# Reading a minibinder's interface with a ferritin-like protein

The target, a bacterial ferritin-like domain-containing protein: MELETLRDLYIHELKDLLSAENQLIKALPKMRKAAKNRQLANAFNQHHKQTKQQAKRLEQILKRNDASTRAPKCEGMEGLIAEGDKMSKEDAQDDVRDAGLIASAQRVEHYEIAGYGCARTYAQLLGDKQGARTLDMTLREEAATDK

The starting design, a minibinder of 67 residues: DEEKRRIIEALEETIEYMKDEERELAEEIEEAKDGSSSARKALESMYSAFSKKRRIIEKILEKIKRS

Predicted structure:
Amino acid sequence: MELETLRDLYIHELKDLLSAENQLIKALPKMRKAAKNRQLANAFNQHHKQTKQQAKRLEQILKRNDASTRAPKCEGMEGLIAEGDKMSKEDAQDDVRDAGLIASAQRVEHYEIAGYGCARTYAQLLGDKQGARTLDMTLREEAATDK
Amino acid sequence: DEEKRRIIEALEETIEYMKDEERELAEEIEEAKDGSSSARKALESMYSAFSKKRRIIEKILEKIKRS
Repeated sequence: MELETLRDLYIHELKDLLSAENQLIKALPKMRKAAKNRQLANAFNQHHKQTKQQAKRLEQILKRNDASTRAPKCEGMEGLIAEGDKMSKEDAQDDVRDAGLIASAQRVEHYEIAGYGCARTYAQLLGDKQGARTLDMTLREEAATDK
Repeated sequence: DEEKRRIIEALEETIEYMKDEERELAEEIEEAKDGSSSARKALESMYSAFSKKRRIIEKILEKIKRS
């Protein structure tokens, strides 16, 4: 797809993030089941709930900007989820597997922080104040989870 | 034109942010070369995604500068 304007860039980033969130919604229950530490499993469950809300926020922004919620597959998140899935199946000591799951989750959060930061910048430049506030809310949630 | 300059500055800052992230990822990929294949592939996917985003931003920035 050829992108010509700042608005095109904004919509593109929003769609990329939506794809990423939808992929993560599917992956987090698997990571929860693989986690041995109860606090870690609860953290994945909480992140799953937050991610569902974050996906809804992205859909609302796209709709207010008269854009489709159809999104090309986010290749960056796909790679991160493949690592997490492989780690969840690792035949290793529980503490080692839990540490790998934490590392995978931190990579995911780092990727999302970058994406939401970019999207918020574009929203501000375009004068989409409501979008910028919504994206900032999600960015703060991701930064808090990243410890 | 003040609006145009503000947009150019913001996009240049975003490009530099992405370049810094790419540099950090490249270092992590090098450190993981003898480690887990899955972890290295995840880092490579992230690097590729950030590089694509940066190039798109650069292309749009050039169009704005030319307008």

The site is mostly helical. It runs from the target's N-terminal residues, including Leu3 and Leu9, past acidic Glu13 and Asp16, to Leu80, Glu83, His110 and Tyr111, with Tyr122 and Leu125 along one side. The binder meets it with helices 1 and 2.

All structures here are predictions, and effects on binding are read from their interface scores, not measured. Each mutant is compared with the parent, the best design up to that point. Edits always refer to the binder.

## 1. What happens with A42L and F50M in helix 2?

The mutant is far inferior by the score. In the parent, Ala42 rests against target Glu83, and Phe50 lies on target Tyr111 and Ala114. The mutant cannot be placed reliably, so its contacts are unknown. Leucine may crowd a tight spot, or methionine may be a poor substitute for a flat ring.

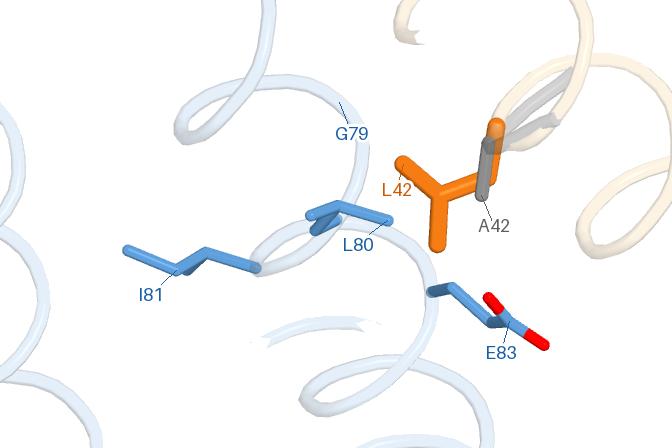
A42L with the mutant laid onto the parent's pose, near target Leu80 and Glu83; close-ups show old side chains in gray, new ones in orange and target residues in blue. The close-ups each come from a single predicted structure, whose polar contacts are dashed; a bond that most other predictions lack is treated as absent in the text.

## 2. How do A39G and K53R fare in helix 2?

The score rates this mutant level with the parent, which stays. Lys53 forms salt bridges with target Glu13 and Asp16 and leans on Tyr111. Arg53 keeps the Glu13 bridge and touches target Cys118, so retaining positive charge may be enough. Position 39 only grazes the target with either residue.

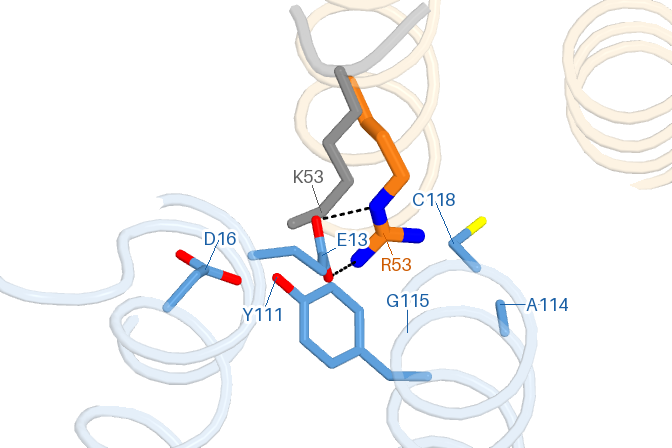
K53R with target Glu13, Asp16, Tyr111 and Cys118.

## 3. What comes of S38A and K63Y, at opposite ends of helix 2?

By the score, the pair is greatly inferior. Ser38 only brushes the target in the parent, whereas Lys63 pairs with target Glu2 and Glu4 and hydrogen-bonds to the Leu3 backbone. Tyrosine cannot form those salt bridges, a plausible cost, although the mutant's placement is too uncertain to show it and Ala38 may contribute.

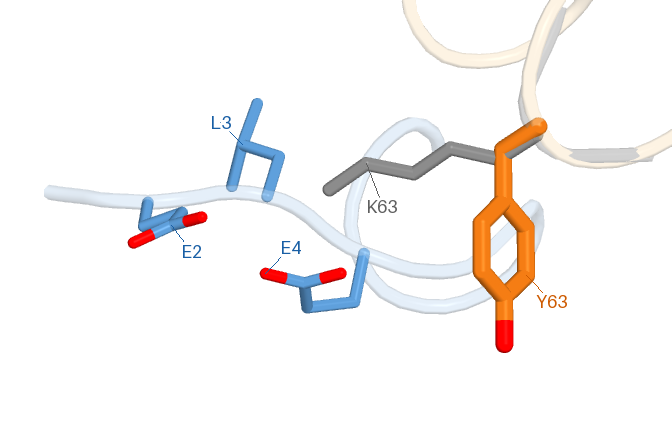
K63Y with the mutant laid onto the parent's pose, beside target Glu2, Leu3 and Glu4.

## 4. What does S45I do in helix 2?

This mutant is superior by the score and becomes the parent. Ser45 hardly reaches target Gly76 and Gly79, but Ile45 packs against both and against Leu80. Glycines leave a shallow hollow on a helix, which a larger nonpolar side chain probably fills better than serine. Binder Leu11 also gains contact with target Leu125.

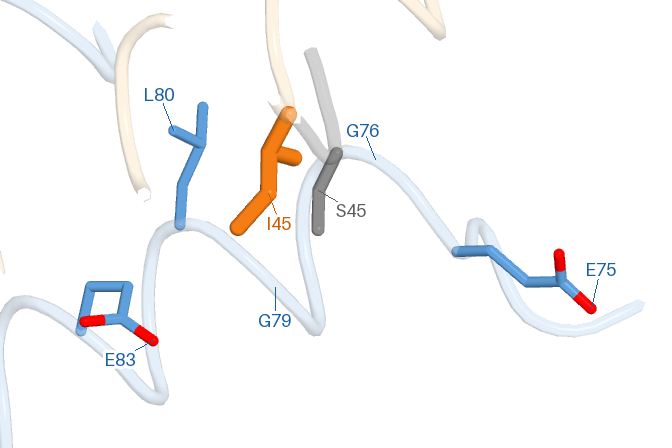
S45I with target Gly76, Gly79 and Leu80.

## 5. How does helix 2 respond to S38E and M46I?

The result is far inferior by the score. In this parent, Ser38 hydrogen-bonds to the side chain and backbone of target Glu83, while Met46 lies against target Leu80, Arg107 and His110. No dependable pose emerges for the mutant. Glu38 could repel Glu83, and isoleucine, branched near the backbone, could fit poorly where methionine bends.

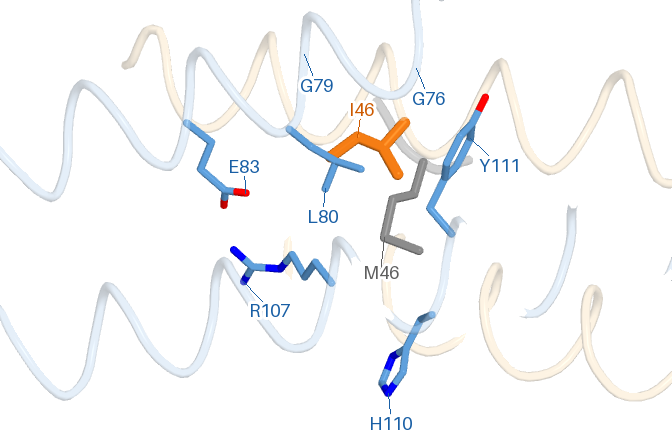
M46I with target Leu80, Arg107, His110 and Tyr111.

## 6. What follows from A42M and K53V in helix 2?

The score marks this mutant as much inferior, and its position on the target is unresolved. Met42 adds bulk where alanine meets target Glu83. Val53 removes the charge that pairs with target Glu13 and Asp16, and has less reach toward Tyr111. Either edit could be responsible.

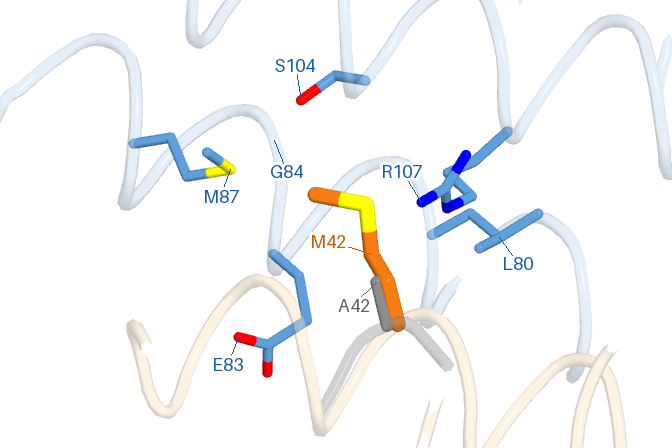
A42M with target Leu80, Glu83, Met87 and Arg107.

## 7. What about A10E and M18R in helix 1?

Together they are inferior by the score. Glu10 touches target Leu125, as alanine does. Met18 skims target Cys118, whereas Arg18 packs against target Ala114 and hydrogen-bonds to its backbone. However, binder Tyr17 loses target Ala114, binder Glu21 loses its bond to His110, and binder Leu43 leaves Arg107. The new contacts seem to come at the expense of established ones.

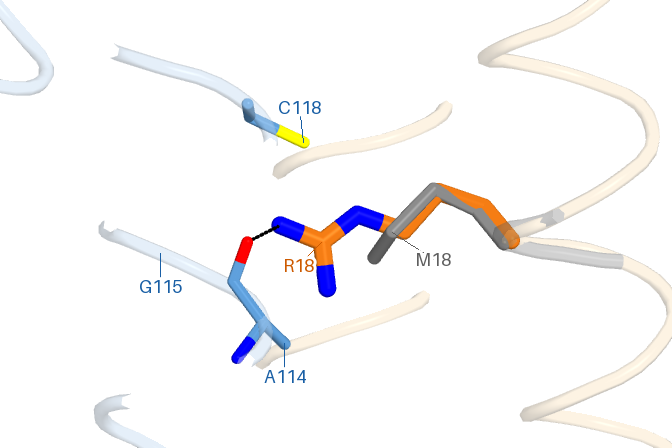
M18R with target Ala114, Gly115 and Cys118.

## 8. What does reversing a charge with K41E do in helix 2?

The mutant is comparable by the score and is not kept. Lys41 lies against target Glu83, close to the like charge of target Lys86. Glu41 keeps the packing but has Glu83 as its like-charged neighbour, so one repulsion may simply replace another. Binder Leu11 also loses contact with target Leu125.

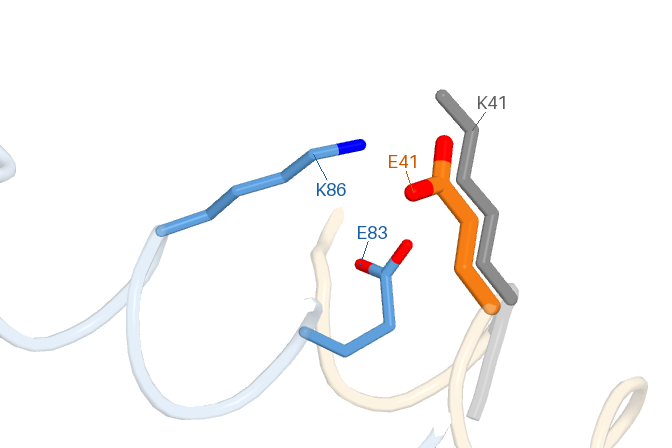
K41E with target Glu83 and Lys86.

## 9. How do the adjacent edits S38H and A39N fare in helix 2?

By the score this mutant is superior, and both edits carry forward. Ser38 bonds only to target Glu83. His38 hydrogen-bonds to Glu83 and Glu90 and packs against target Lys86, Met87 and Glu90. Asn39 bonds to target Arg107, where alanine has no consistent contact. Longer polar side chains appear to suit this charged surface, though their separate contributions are unknown.

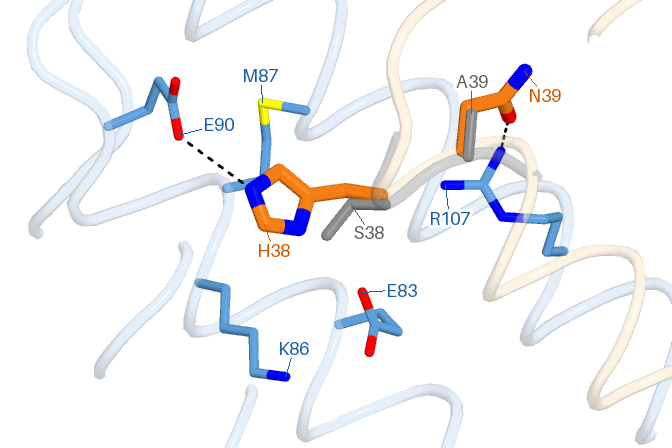
S38H and A39N with target Glu83, Lys86, Met87, Glu90 and Arg107.

## 10. What is the effect of K53N and I56H in helix 2?

The mutant proves inferior by the score. Short, neutral Asn53 gives up lysine's salt bridges to target Glu13 and Asp16 and its packing on Tyr111. His56 rests on target Leu3, which Ile56 only grazes in this parent. Binder Ala49 and Ile57 also lose target Tyr111 and Leu9, respectively. Losing the charge is a likely cause, consistent with the arginine and valine mutants, but none changes position 53 alone.

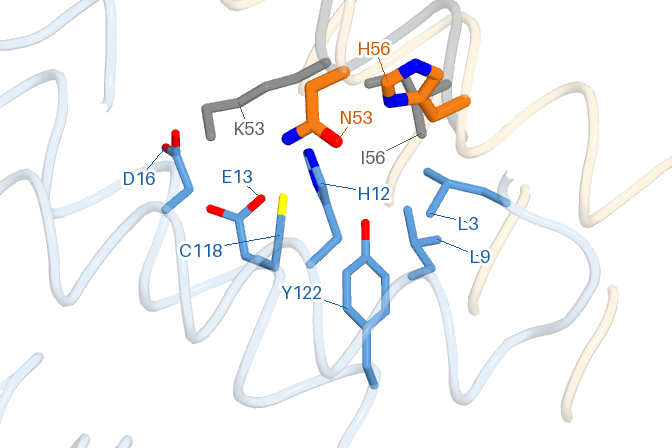
K53N and I56H with target Leu3, Glu13, Asp16 and Tyr122.

## 11. Where do A42V and M46E in helix 2 lead?

The two designs are about equal by the score, so the parent stays. Val42 packs against target Leu80, Glu83 and Arg107, which alanine only brushes here. Glu46 gives up methionine's contact with Leu80 but forms a salt bridge with Arg107 and a hydrogen bond with target His110. Binder His38 meanwhile trades its bonds to target Glu83 and Glu90 for one to the Gly100 backbone. The gains and losses may cancel.

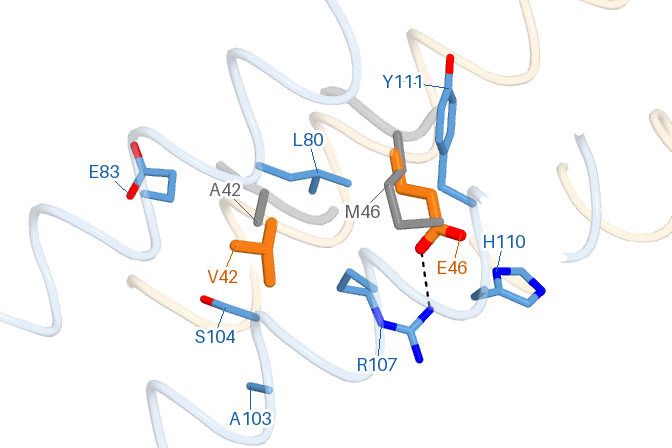
M46E and A42V with target Leu80, Glu83, Arg107 and His110.

## 12. What do I57L and I60L change late in helix 2?

They leave the mutant inferior by the score. Leu57 retains isoleucine's contacts with target Leu9 and Tyr122. Leu60 keeps target Glu4, Thr5 and Leu9 but loses Leu3, which binder Ile56 picks up. Binder Leu11 loses target Leu6 and Tyr122, and binder Lys63 stops packing against Glu4. Since leucine and isoleucine differ only in branching, shape seems to matter here.

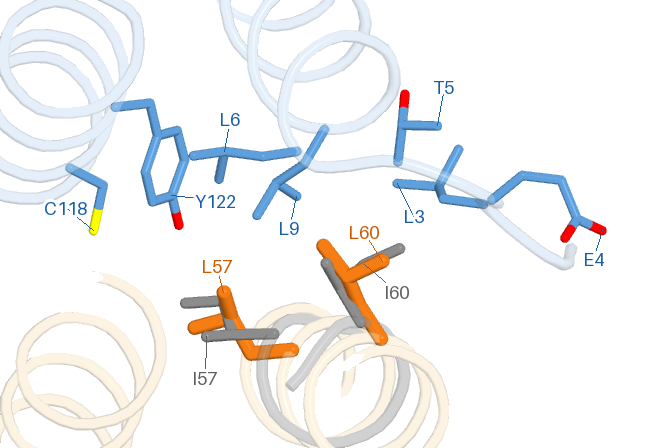
I60L and I57L with target Leu3, Thr5, Leu9 and Tyr122.

## 13. How does K41R fare in helix 2?

The score is essentially unchanged, and the parent keeps lysine. Arg41 preserves the packing against target Glu83 and adds a salt bridge to it, but still sits near positive target Lys86. That neighbour may offset the new pairing.

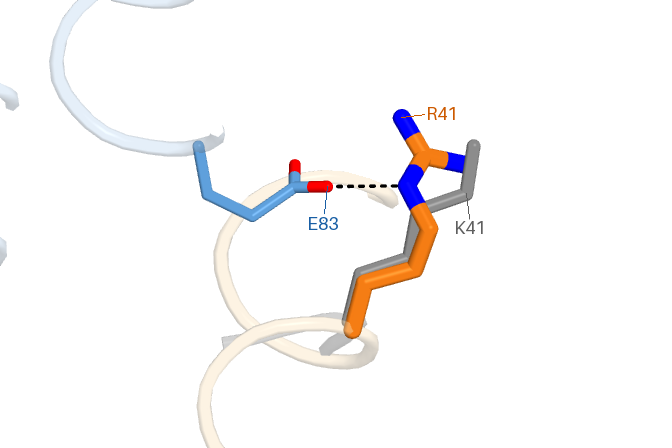
K41R with target Glu83.

## 14. What happens with A10Y in helix 1 and M46Q in helix 2?

This combination is inferior by the score, and by a wide margin. In the parent, Ala10 touches target Leu125, and Met46 meets target Leu80, Arg107 and His110. The mutant has no trustworthy pose. Tyrosine may be too large at position 10, or glutamine may offer neither methionine's nonpolar surface nor glutamate's salt bridge.

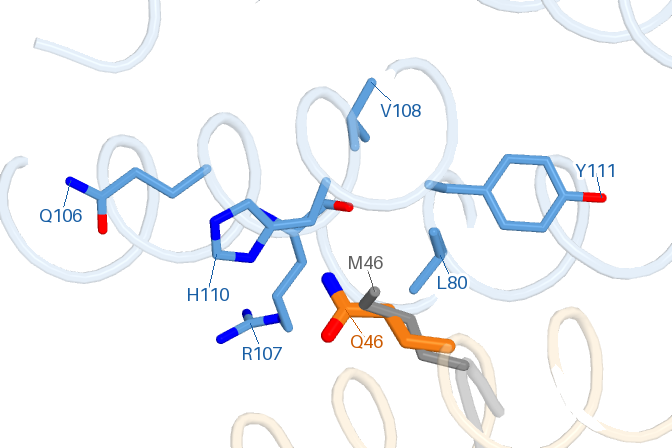
M46Q with the mutant laid onto the parent's pose, near target Leu80, Arg107, His110 and Tyr111.

## 15. What comes of L43A and M46L in helix 2?

The score finds this mutant superior, making it the parent. Leu43 packs against target Arg107, which Ala43 scarcely reaches. Position 46 shifts from target Leu80, Arg107 and His110 to His110 and Tyr111, while binder Ile45 loses target Gly76. Leucine may sit well against the two rings, but the contacts do not clearly explain the gain or assign it to either edit.

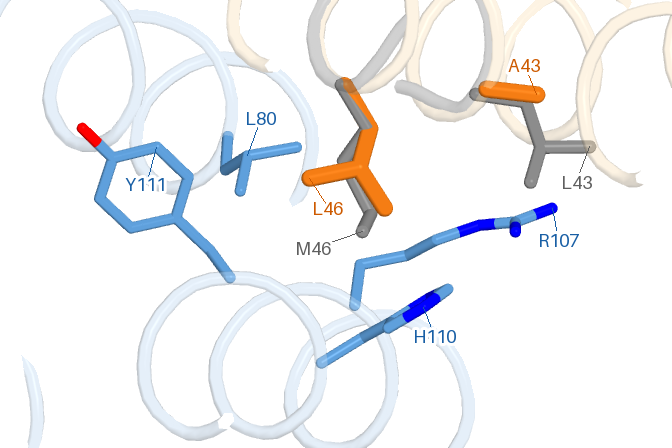
M46L and L43A with target Leu80, Arg107, His110 and Tyr111.

## 16. What does I60F do near the end of helix 2?

Phenylalanine is inferior to isoleucine by the score. It keeps target Glu4, Thr5 and Leu9 but exchanges Leu3 for Leu6. Binder Leu11 loses Leu6, and binder Lys63 loses its packing and salt bridge with Glu4. The ring probably disturbs its neighbours, and the loss of Leu3 echoes the Leu60 mutant.

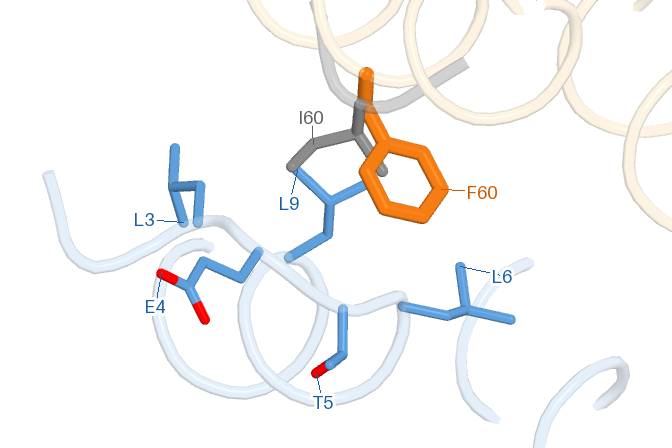
I60F with target Leu3, Glu4, Thr5, Leu6 and Leu9.

## 17. How does K41R behave in the current parent?

It is on a par with the parent by the score and is not adopted. Arginine again adds a salt bridge to lysine's packing against target Glu83, with the like charge of target Lys86 close by. An extra salt bridge need not improve predicted binding.

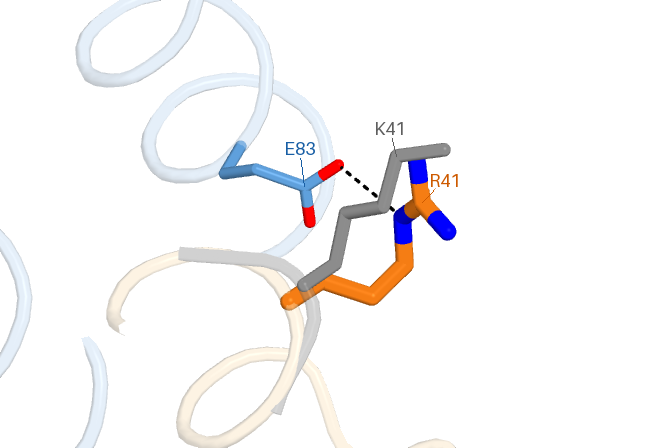
K41R with target Glu83.

## The resulting design and what the target wants

The best design is mutant 15, carrying S38H, A39N, L43A, S45I and M46L. It is far superior to the starting design by the score, and its interface is predicted with confidence.

Its sequence: DEEKRRIIEALEETIEYMKDEERELAEEIEEAKDGSSHNRKAAEILYSAFSKKRRIIEKILEKIKRS

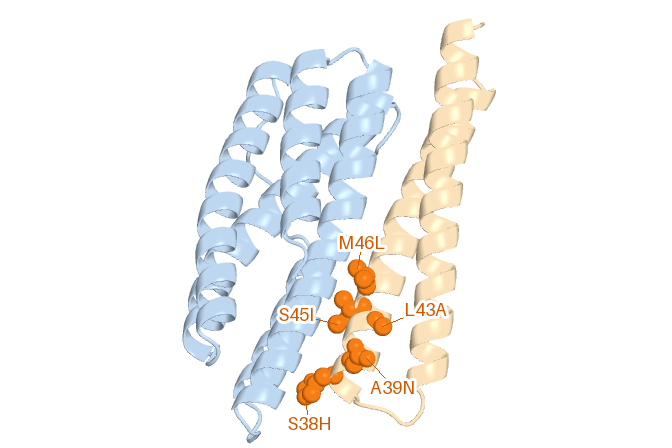
The final complex, with the target in pale blue, the binder in pale orange and side chains that differ from the start as orange spheres.

The predictions favor a nonpolar center on helix 2. Binder Ile45, the only edit to improve the score alone, covers target Gly79 and Leu80. Binder Leu46, Ala49 and Phe50 gather around target Tyr111, although position 46 also tolerates glutamate when paired with Val42. Farther along, the models prefer isoleucines at 57 and 60 against target Leu9.

Around that center, they favor matched polar groups: binder His38 for target Glu83 and Glu90, Asn39 for Arg107, a long positive side chain at 53 for the Glu13 and Asp16 patch, and Lys63 for Glu4. Position 41 is largely indifferent to the sign of its charge.

Helix 1 supplies a supporting strip, with binder Ala10 on target Leu125, Leu11 on Leu6 and Tyr122, and Tyr17 on Ala114. Binder Glu21 and Glu28 pair with target His110 and Arg107.

The clearest thing to avoid in these models is phenylalanine at 60. Paired edits give less certain warnings against leucine or methionine at 42, isoleucine or glutamine at 46, neutral residues at 53 or 63, and new contacts that cost a neighbour its own.